# A minibinder against a bacterial putative ester cyclase

## The starting design

The starting design was a 65-residue helical minibinder that met its target, a putative ester cyclase from bacteria, mainly through a loop and the helix after it. All structures and outcomes here were computed, so they represent a model's estimate of binding and were never measured.

Target sequence: MSDANEARIRQLYEAVNAKDLATIEGYGAEYSEWLDVPFNFTSRGVRAIIDPWKSWFDIFPDATCEVQTLVALGDHVVAQGIGRGTHLGTFHSPAGVIEPTGARMQVNFCDVYRLRDGKIERADSYFDFYGLMQQLTPAAVAA

Starting binder sequence: MSRKEKVKSMSKEELREFLREYLKENGFTEEAKSDAAELFQAHLVEHGEPIPFNLAYYLERFVEE

Backbone model:
């Protein structure tokens, strides 16, 4: 059970890195929820898994995840690593619009998954948004 | 009054139709999306709702429902 769930989440990140949208979309069900923890924003339903990834690809079309730690126990899987990409899309953030900078970025993340029937029932995505903004808007760091 | 003030008092269904019509009338240009995203955000803030990481992406999902 946990071995199968570990393999499922490893495959998810492989699909993300390959931009295999059909595979990513297959992890979603009507019961699925994805929480972007830094924003307290939850996506729900069959698109709950694909929408968060597409929202990242909209801004960083080459985004990849380097998974450094992957731990499965029961129905849960924790994936910790580094997201990387190039700022090539317009970023319509809550703090304002950031036009493409061309900058390379790194974001530390920790995603906690609960699986149900081989799909993602719930994902809580903890990512270092403050660190990301420091890389894209250096002037904001000085303040 | 202003579009920002107008949207704050709308229900979600009213907001969806308003933003859908706005984008239809102005096209799906980057400028129109930016303007609609500001209106969408103003409503979320007024109603104490979370604002997504990528506001424009979720604006488009919202109006397509």
């Amino acid at each position: 059970m946990s071995d199968a769930n570990e393999a499922r989440i490893r495959q998810l990140y492989e699909a993300v890195n390959a931009k295999d949208l059909a595979t990513i979309e297959g992890y979603g069900a009507e019961y699925s929820e994805w929480l972007d923890v830094p924003f307290n924003f939850t996506s729900r339903g069959v698109r709950a898994i694909i929408d968060p990834w597409k929202s990242w690809f909209d801004i960083f079309p080459d985004a990849t995840c380097e998974v450094q730690t992957l731990v499965a126990l029961g129905d849960h899987v924790v994936a910790q690593g580094i997201g990387r990409g190039t700022h090539l899309g317009t970023f319509h953030s809550p703090a304002g619009v950031i036009e493409p900078t061309g900058a390379r970025m790194q974001v530390n993340f920790c995603d906690v998954y609960r699986l149900r029937d081989g799909k993602i029932e719930r994902a809580d995505s903890y990512f270092d948004f403050y660190g990301l903004m420091q890389q894209l808007t250096p002037a904001a760091v000085a303040a | 009054m202003s579009r920002k003030e107008k949207v704050k008092s709308m229900s979600k269904e009213e907001l969806r139709e308003f933003l859908r019509e706005y984008l239809k009338e102005n096209g799906f240009t980057e400028e129109a999306k930016s303007d609609a995203a500001e209106l969408f955000q103003a409503h979320l803030v007024e109603h104490g709702e979370p604002i997504p990481f990528n506001l424009a992406y979720y604006l488009e999902r919202f109006v397509e429902e």

In the binder's loop, Phe53 sat in a largely aromatic pocket formed by the target's Phe39, Trp56, Ile59, Phe91, Phe127, Phe129 and Leu132. The binder's Pro50 and Pro52 lay against the target's Phe41, and its Asn54 hydrogen-bonded to the target's Ser55 and Asp58.

On one side, the binder's Gln41, Ile51, Leu55 and Ala56 met the target loop carrying His92 and Pro94. On the other, Tyr57, Tyr58 and Arg61 of binder helix 4 faced the target's Ser43, Arg47 and Asp51. Each variant was made from, and compared with, the best design so far, here called the working design.

## The binder's loop and the aromatic pocket

The first variant combined Ile51→Lys with Arg61→Gln and ranked far lower than the start. Lys51 still leaned on the target's Pro94, but brought a charge to a nonpolar contact. Arg61 had packed against the target's Arg47 despite their like charges, whereas Gln61 only grazed Arg47 and Asp51. Lost packing may have outweighed any relief from repulsion, though either substitution could have been responsible.

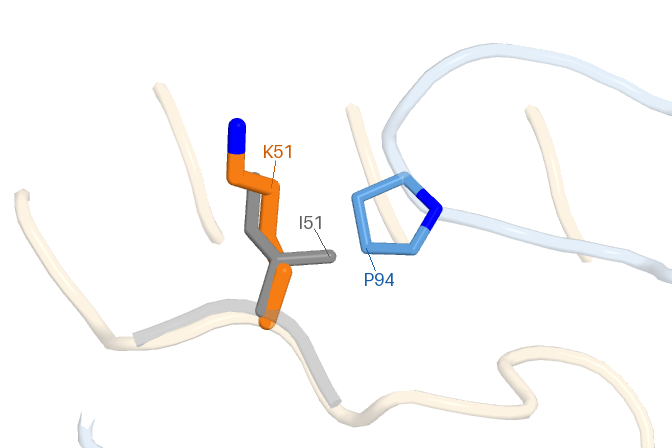
Ile51→Lys beside the target's Pro94, with the old side chain in gray, the new one in orange and target residues in blue. These views use one predicted model apiece and draw its polar contacts as dashes; a bond that most other predictions lack is treated as absent in the text.

Ser34→Thr together with Phe53→Met was predicted to be helpful, and the pair entered the working design. Thr34, like the serine, only brushed the target's His92 and Val97. Met53 kept the pocket's aromatic residues but no longer reached Ile59 or Leu132. A flexible, nonpolar methionine may have fitted among the rings more comfortably, but its contribution was not separated from the threonine's.

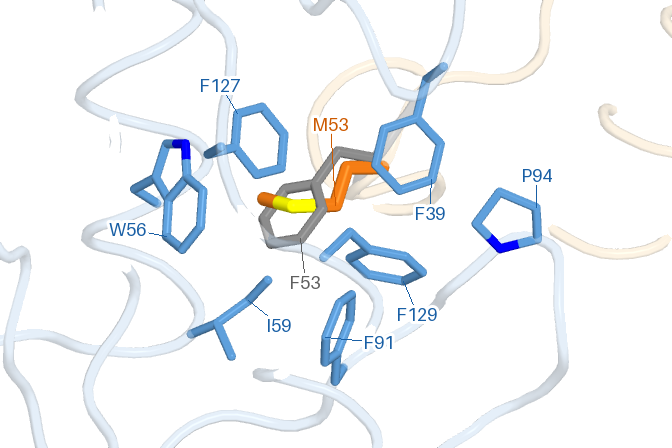
Phe53→Met among the target's Phe39, Trp56, Ile59, Phe91, Phe127 and Phe129.

Making Met53→Trp and Asn54→Pro at once was expected to hurt badly. The model could not place this binder reliably, so there were no new contacts to interpret. Tryptophan is much bulkier than methionine, while proline restricts the backbone and cannot reproduce the asparagine's hydrogen bonds to the target's Ser55 and Asp58.

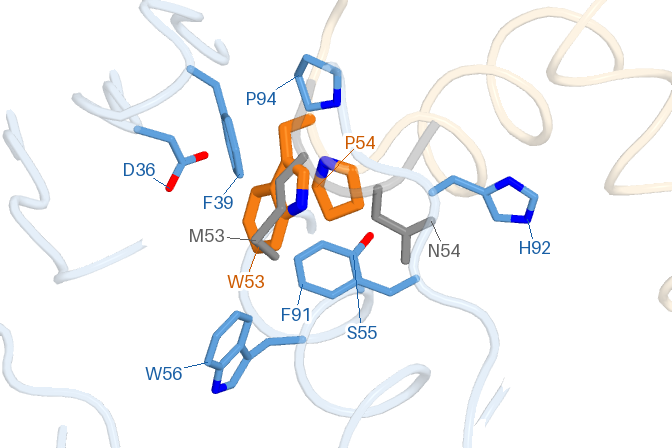
Met53→Trp and Asn54→Pro, with the target's Phe39, Ser55, Trp56 and Phe91.

On its own, Pro50→Leu ranked much lower. The proline had rested on the target's Asn40 and Phe41, and leucine kept only Asn40. Farther away, the binder's Gln41 lost its hydrogen bond to the backbone of the target's Pro94, and Met53 lost touch with the target's Phe129. These distant effects suggested that the rigid proline helped position the whole loop.

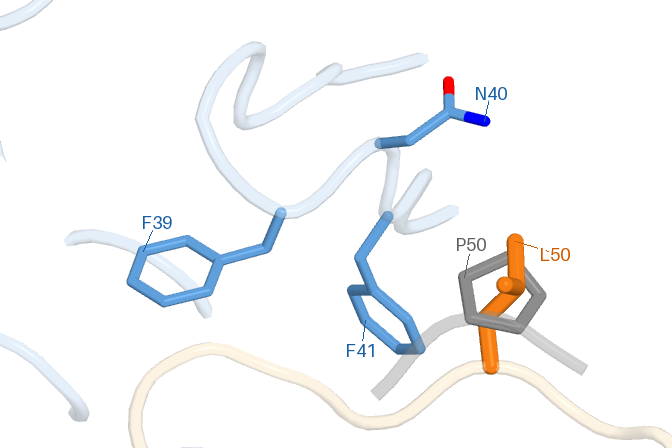
Pro50→Leu next to the target's Phe39, Asn40 and Phe41.

A variant carrying Pro50→Ala and Ile51→Met was predicted to be harmful. Ala50 held on to the target's Phe41 but not Asn40, while Met51 met the target's Pro94 as isoleucine had. Both new residues allow more movement than those they replaced, so a looser loop was one possible cause.

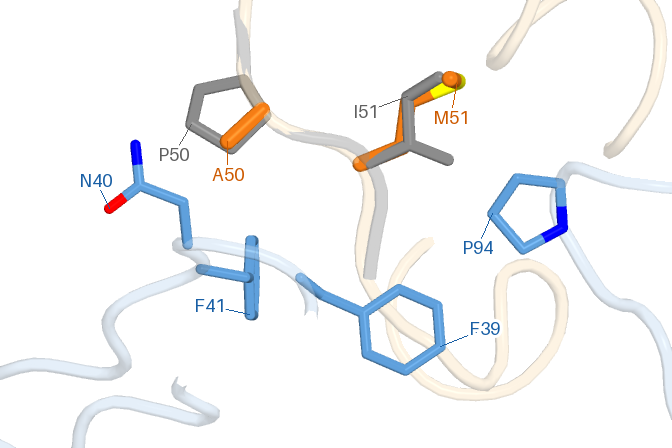
Pro50→Ala and Ile51→Met, with the target's Asn40, Phe41 and Pro94.

## The pocket and its rim at the target's His92

Leu55→Phe, at the start of binder helix 4, was expected to hurt considerably. Both residues packed against the target's His92 and shared a backbone-to-backbone hydrogen bond with it, so the contacts did not explain the drop. The ring may simply have been awkward to accommodate.

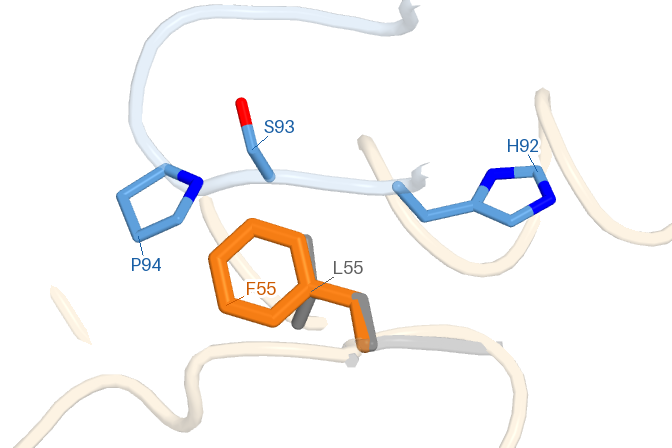
Leu55→Phe alongside the target's His92, Ser93 and Pro94.

With Met53→Gln, the design ranked far lower. Glutamine kept the target's Phe39 and Trp56 but lost Phe91, Phe127 and Phe129, hydrogen-bonding instead to the target's Ser55 and Pro52 backbone. The binder's Gln41 and Asn54 each lost a hydrogen bond, and its Leu55 stopped packing on the target's His92. Glutamine and methionine are similar in length, so the polar amide was probably a poor match for the aromatic lining.

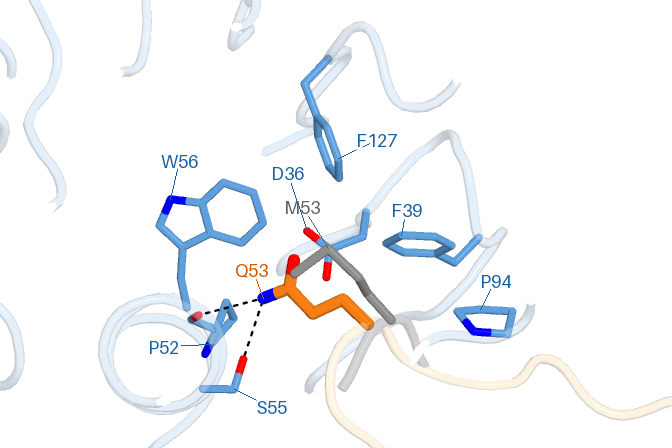
Met53→Gln with the target's Phe39, Pro52, Ser55, Trp56 and Phe127.

Glu30→Leu, in binder helix 3, was predicted to be very harmful and left the binding pose uncertain. The glutamate had only skimmed the target's Thr90 and His92, too little to account for such an effect. It may have mattered to the binder's own structure.

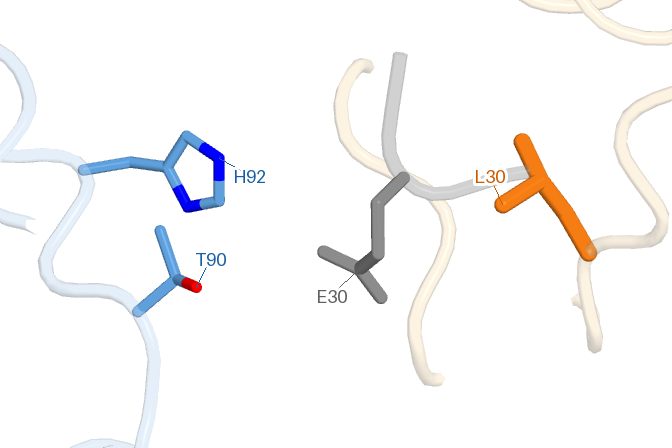
Glu30→Leu near the target's Thr90 and His92, with the variant laid onto the earlier design's pose.

The pairing of Ile51→Asn and Met53→Ile also ranked much lower. Asn51 stayed against the target's Pro94, although with a polar group. Ile53 retained most of the pocket but missed the target's Phe129, and the binder's Asn54 lost its hydrogen bond to the target's Asp58. A shorter, branched side chain may have lacked methionine's reach, but the two effects could not be separated.

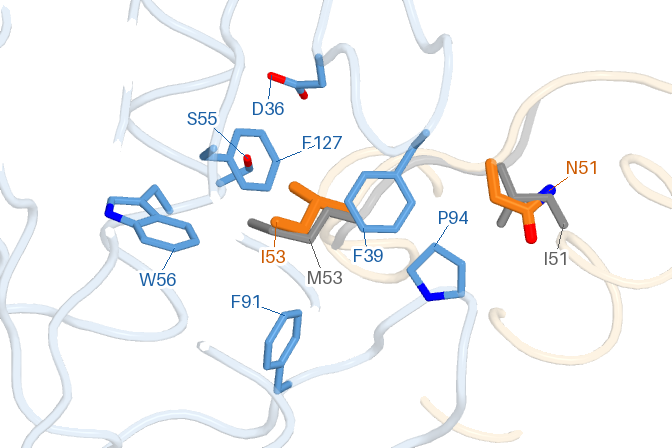
Ile51→Asn and Met53→Ile, with the target's Phe39, Trp56, Phe91, Pro94 and Phe127.

A large loss in predicted binding followed Asn54→Ser with Ala56→Asn. Ser54 still hydrogen-bonded to the target's Ser55 and Asp58, but Asn56 gave up the alanine's close fit against the target's His92. The loop appeared to shift: the binder's Met53 gained the target's Ile59 but lost Phe127, and the binder's Met53 and Leu55 formed new backbone hydrogen bonds with His92. Those gains evidently did not compensate, perhaps because the binder's Gln41 and Ile51 both let go of the target's Pro94.

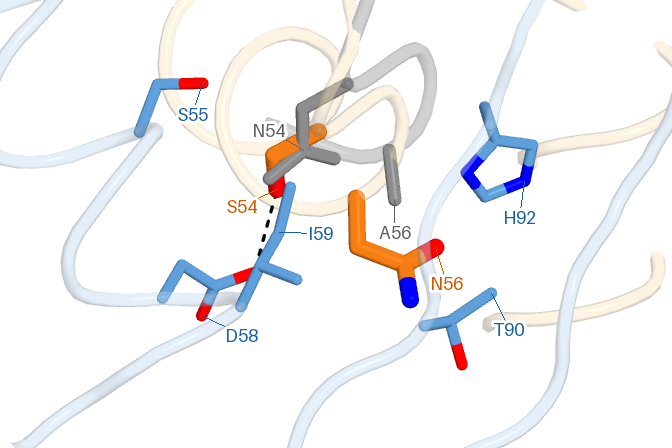
Asn54→Ser and Ala56→Asn among the target's Ser55, Asp58, Ile59, Thr90 and His92.

Met53→Trp, this time with Leu55→Tyr, was expected to hurt a great deal. Trp53 added contacts with the target's Asp36, Ser55 and Ile59 but lost Phe129. Tyr55 kept the leucine's interactions with the target's His92 and also touched Ser93. Covering more surface thus brought no benefit, and the earlier Leu55→Phe result suggested that a ring at position 55 was part of the problem.

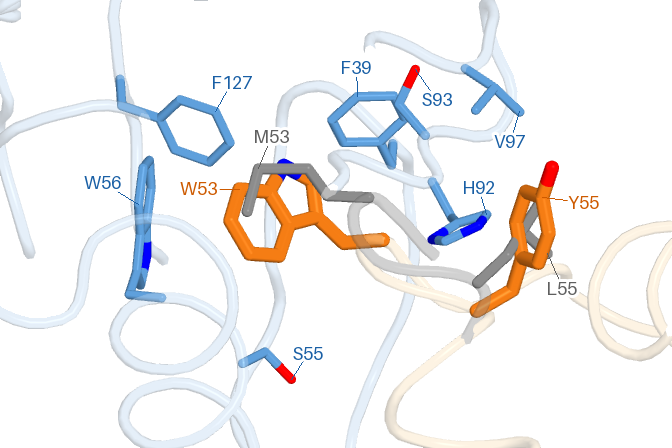
Met53→Trp and Leu55→Tyr, with the target's Phe39, Trp56, His92, Ser93 and Phe127.

## The flanking helices and the loop between them

Pro50→Ile plus Tyr58→Phe ranked well below the working design. Phe58 still packed on the target's Phe41 and Asp51 but, lacking a hydroxyl, could not hydrogen-bond to Ser43. Ile50 lost the target's Asn40. As with Pro50→Leu, the binder's Gln41 lost its bond to the target's Pro94 and Met53 withdrew from the target's Phe129, so the missing proline may have explained much of the drop.

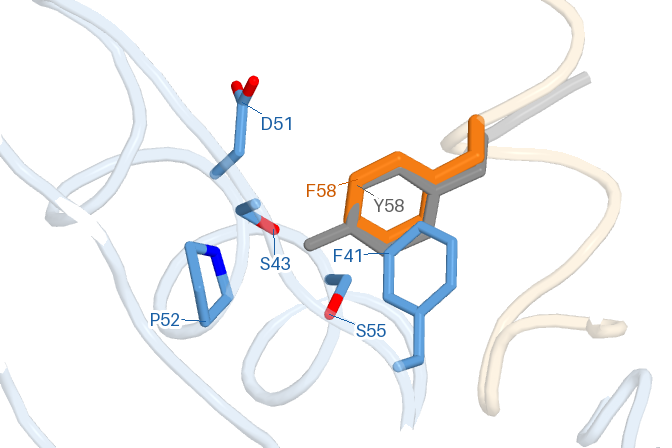
Tyr58→Phe beside the target's Phe41, Ser43 and Asp51.

Glu38→Tyr with Leu59→Ala was expected to help, and both substitutions were carried forward. Glu38 had made no lasting contact, whereas Tyr38 lay against the target's His92, Gly96 and Val97 and hydrogen-bonded to the backbone of Ser93, Gly96 and Val97. The binder's Thr34 now packed on His92 too. Tyrosine offers both a flat surface and a hydroxyl to exposed loop backbone, making it the likelier contributor. Neither residue at binder position 59 steadily touched the target, though an indirect effect remained possible.

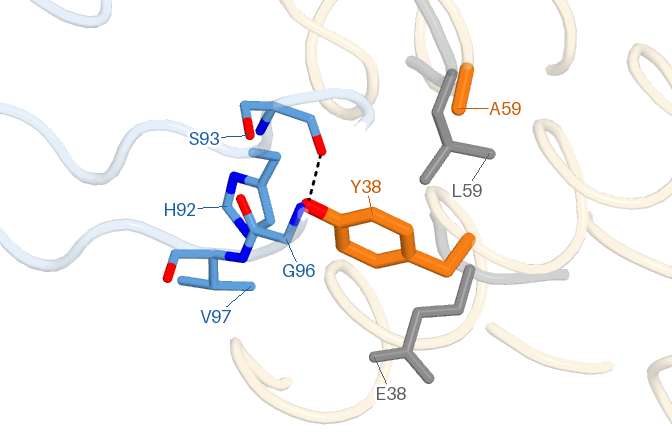
Glu38→Tyr and Leu59→Ala, with the target's His92, Ser93, Gly96 and Val97.

The single substitution Met53→Val was predicted to be strongly harmful. Valine still touched the target's Phe39, Trp56 and Phe91 but fell short of Phe127 and Phe129. Being nonpolar was apparently not enough without the length to fill the pocket.

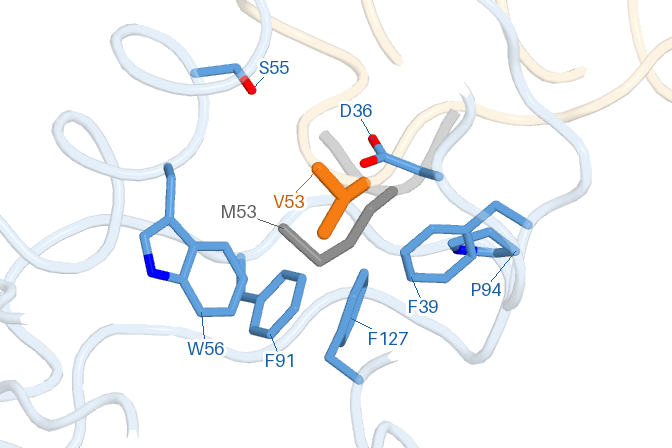
Met53→Val with the target's Phe39, Trp56, Phe91 and Phe127.

Ile51→Val ranked higher and joined the working design. Both side chains packed on the target's Pro94, so the contacts offered no explanation. Valine keeps isoleucine's branching and nonpolar character with one carbon fewer, which may have allowed a neater fit.

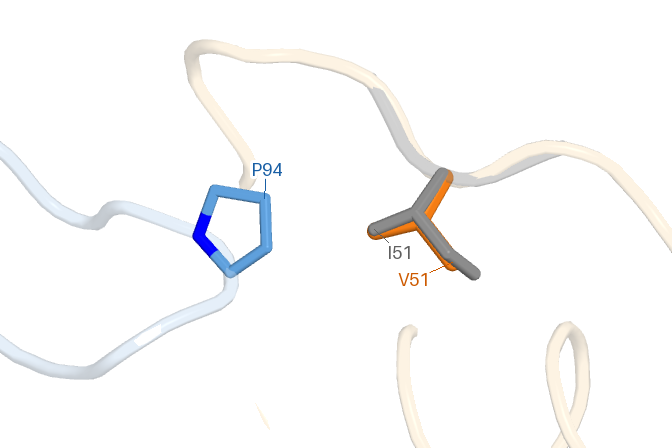
Ile51→Val against the target's Pro94.

Combining Met53→Ser and Tyr58→Ser was expected to hurt severely, and no dependable pose emerged. Met53 had occupied the aromatic pocket, while Tyr58 had covered the target's Phe41, Asp51 and Ser55 and hydrogen-bonded to Ser43. Small, polar serines probably could not replace either set of contacts.

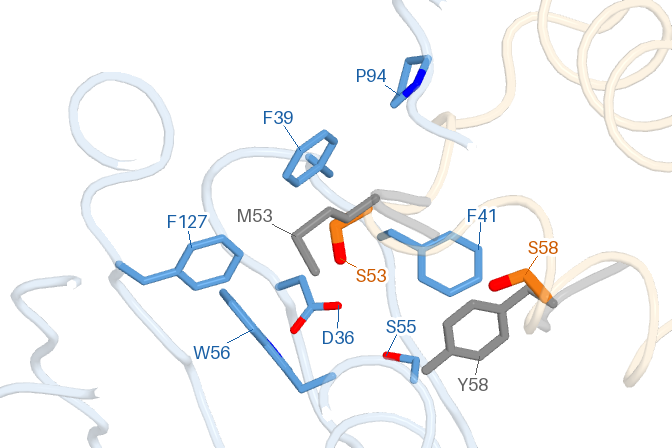
Met53→Ser and Tyr58→Ser near the target's Phe39, Phe41, Trp56 and Phe127, with the variant laid onto the earlier design's pose.

The variant with Tyr38→Gln and Met53→Tyr ranked far lower. Gln38 lost the tyrosine's hydrogen bonds and only brushed the target's Val97. Tyr53 reached the target's Asp36 and Ile59 and bonded to its Pro52 backbone, but missed Phe129. The binder's Gln41 gained packing on the target's Pro94, while its Thr34 and Leu55 lost interactions with the target's His92 and its Asn54 packed less on the target's Ser55. Either substitution could have unsettled the fit.

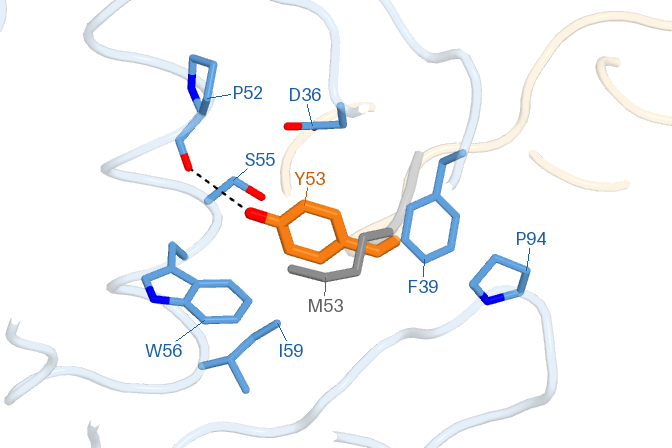
Met53→Tyr among the target's Asp36, Phe39, Pro52, Trp56 and Ile59.

Tyr38→Phe alongside Pro50→Glu was predicted to be highly harmful. Phe38 kept the target's Gly96 and Val97 but lost His92, Ser93 and the backbone hydrogen bonds. Glu50 exchanged packing on the target's Asn40 for a hydrogen bond to its Thr42 backbone, and the binder's Gln41 and Asn54 adjusted their contacts. The tyrosine hydroxyl plausibly mattered, but replacing the proline could have been damaging by itself.

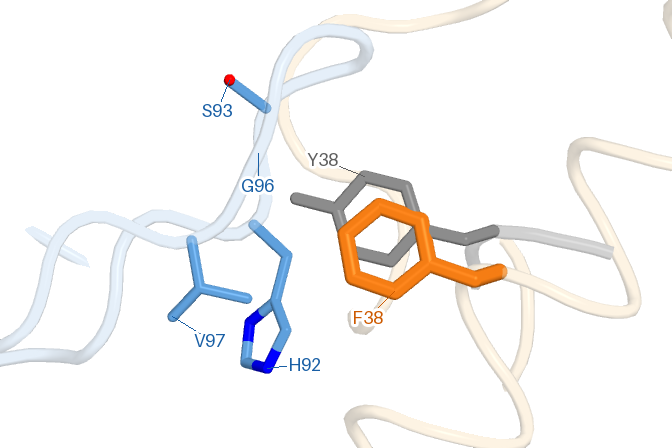
Tyr38→Phe beside the target's His92, Ser93, Gly96 and Val97.

## The whole interface

The best design carried Ser34→Thr, Glu38→Tyr, Ile51→Val, Phe53→Met and Leu59→Ala. It ranked far higher than the start, and its interface was predicted with confidence. In this model, the binder's Thr34 hydrogen-bonded to the target's His92, and its Arg61 formed a salt bridge with the target's Asp51.

Final binder sequence: MSRKEKVKSMSKEELREFLREYLKENGFTEEAKTDAAYLFQAHLVEHGEPVPMNLAYYAERFVEE

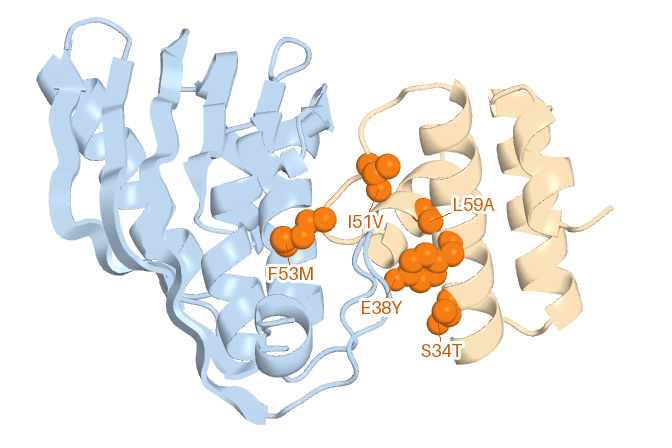
The final complex, with the target in pale blue, the binder in pale orange and the side chains that differ from the start as orange spheres.

The predictions favored a long, nonpolar side chain at binder position 53, preferably methionine, reaching the target's Phe127 and Phe129. Every variant with a shorter, polar or very bulky residue there ranked lower, although only valine and glutamine were tested alone. Nearby, the predictions favored a rigid proline at binder position 50 and a compact valine at 51.

Along the target's loop from His92 to Val97, the preferred binder offered Tyr38 for packing and backbone hydrogen bonds, supported by Thr34 and Gln41, with nonaromatic Leu55 and small Ala56 against His92. Across the pocket, it kept Asn54, Tyr57, Tyr58 and Arg61 to pair with the target's Ser43, Asp51, Ser55 and Asp58, though none of these four was varied alone. The predictions argued against removing Pro50, putting a ring at binder position 55 or replacing the binder's Glu30 with leucine, and against treating extra contacts as proof of a better fit.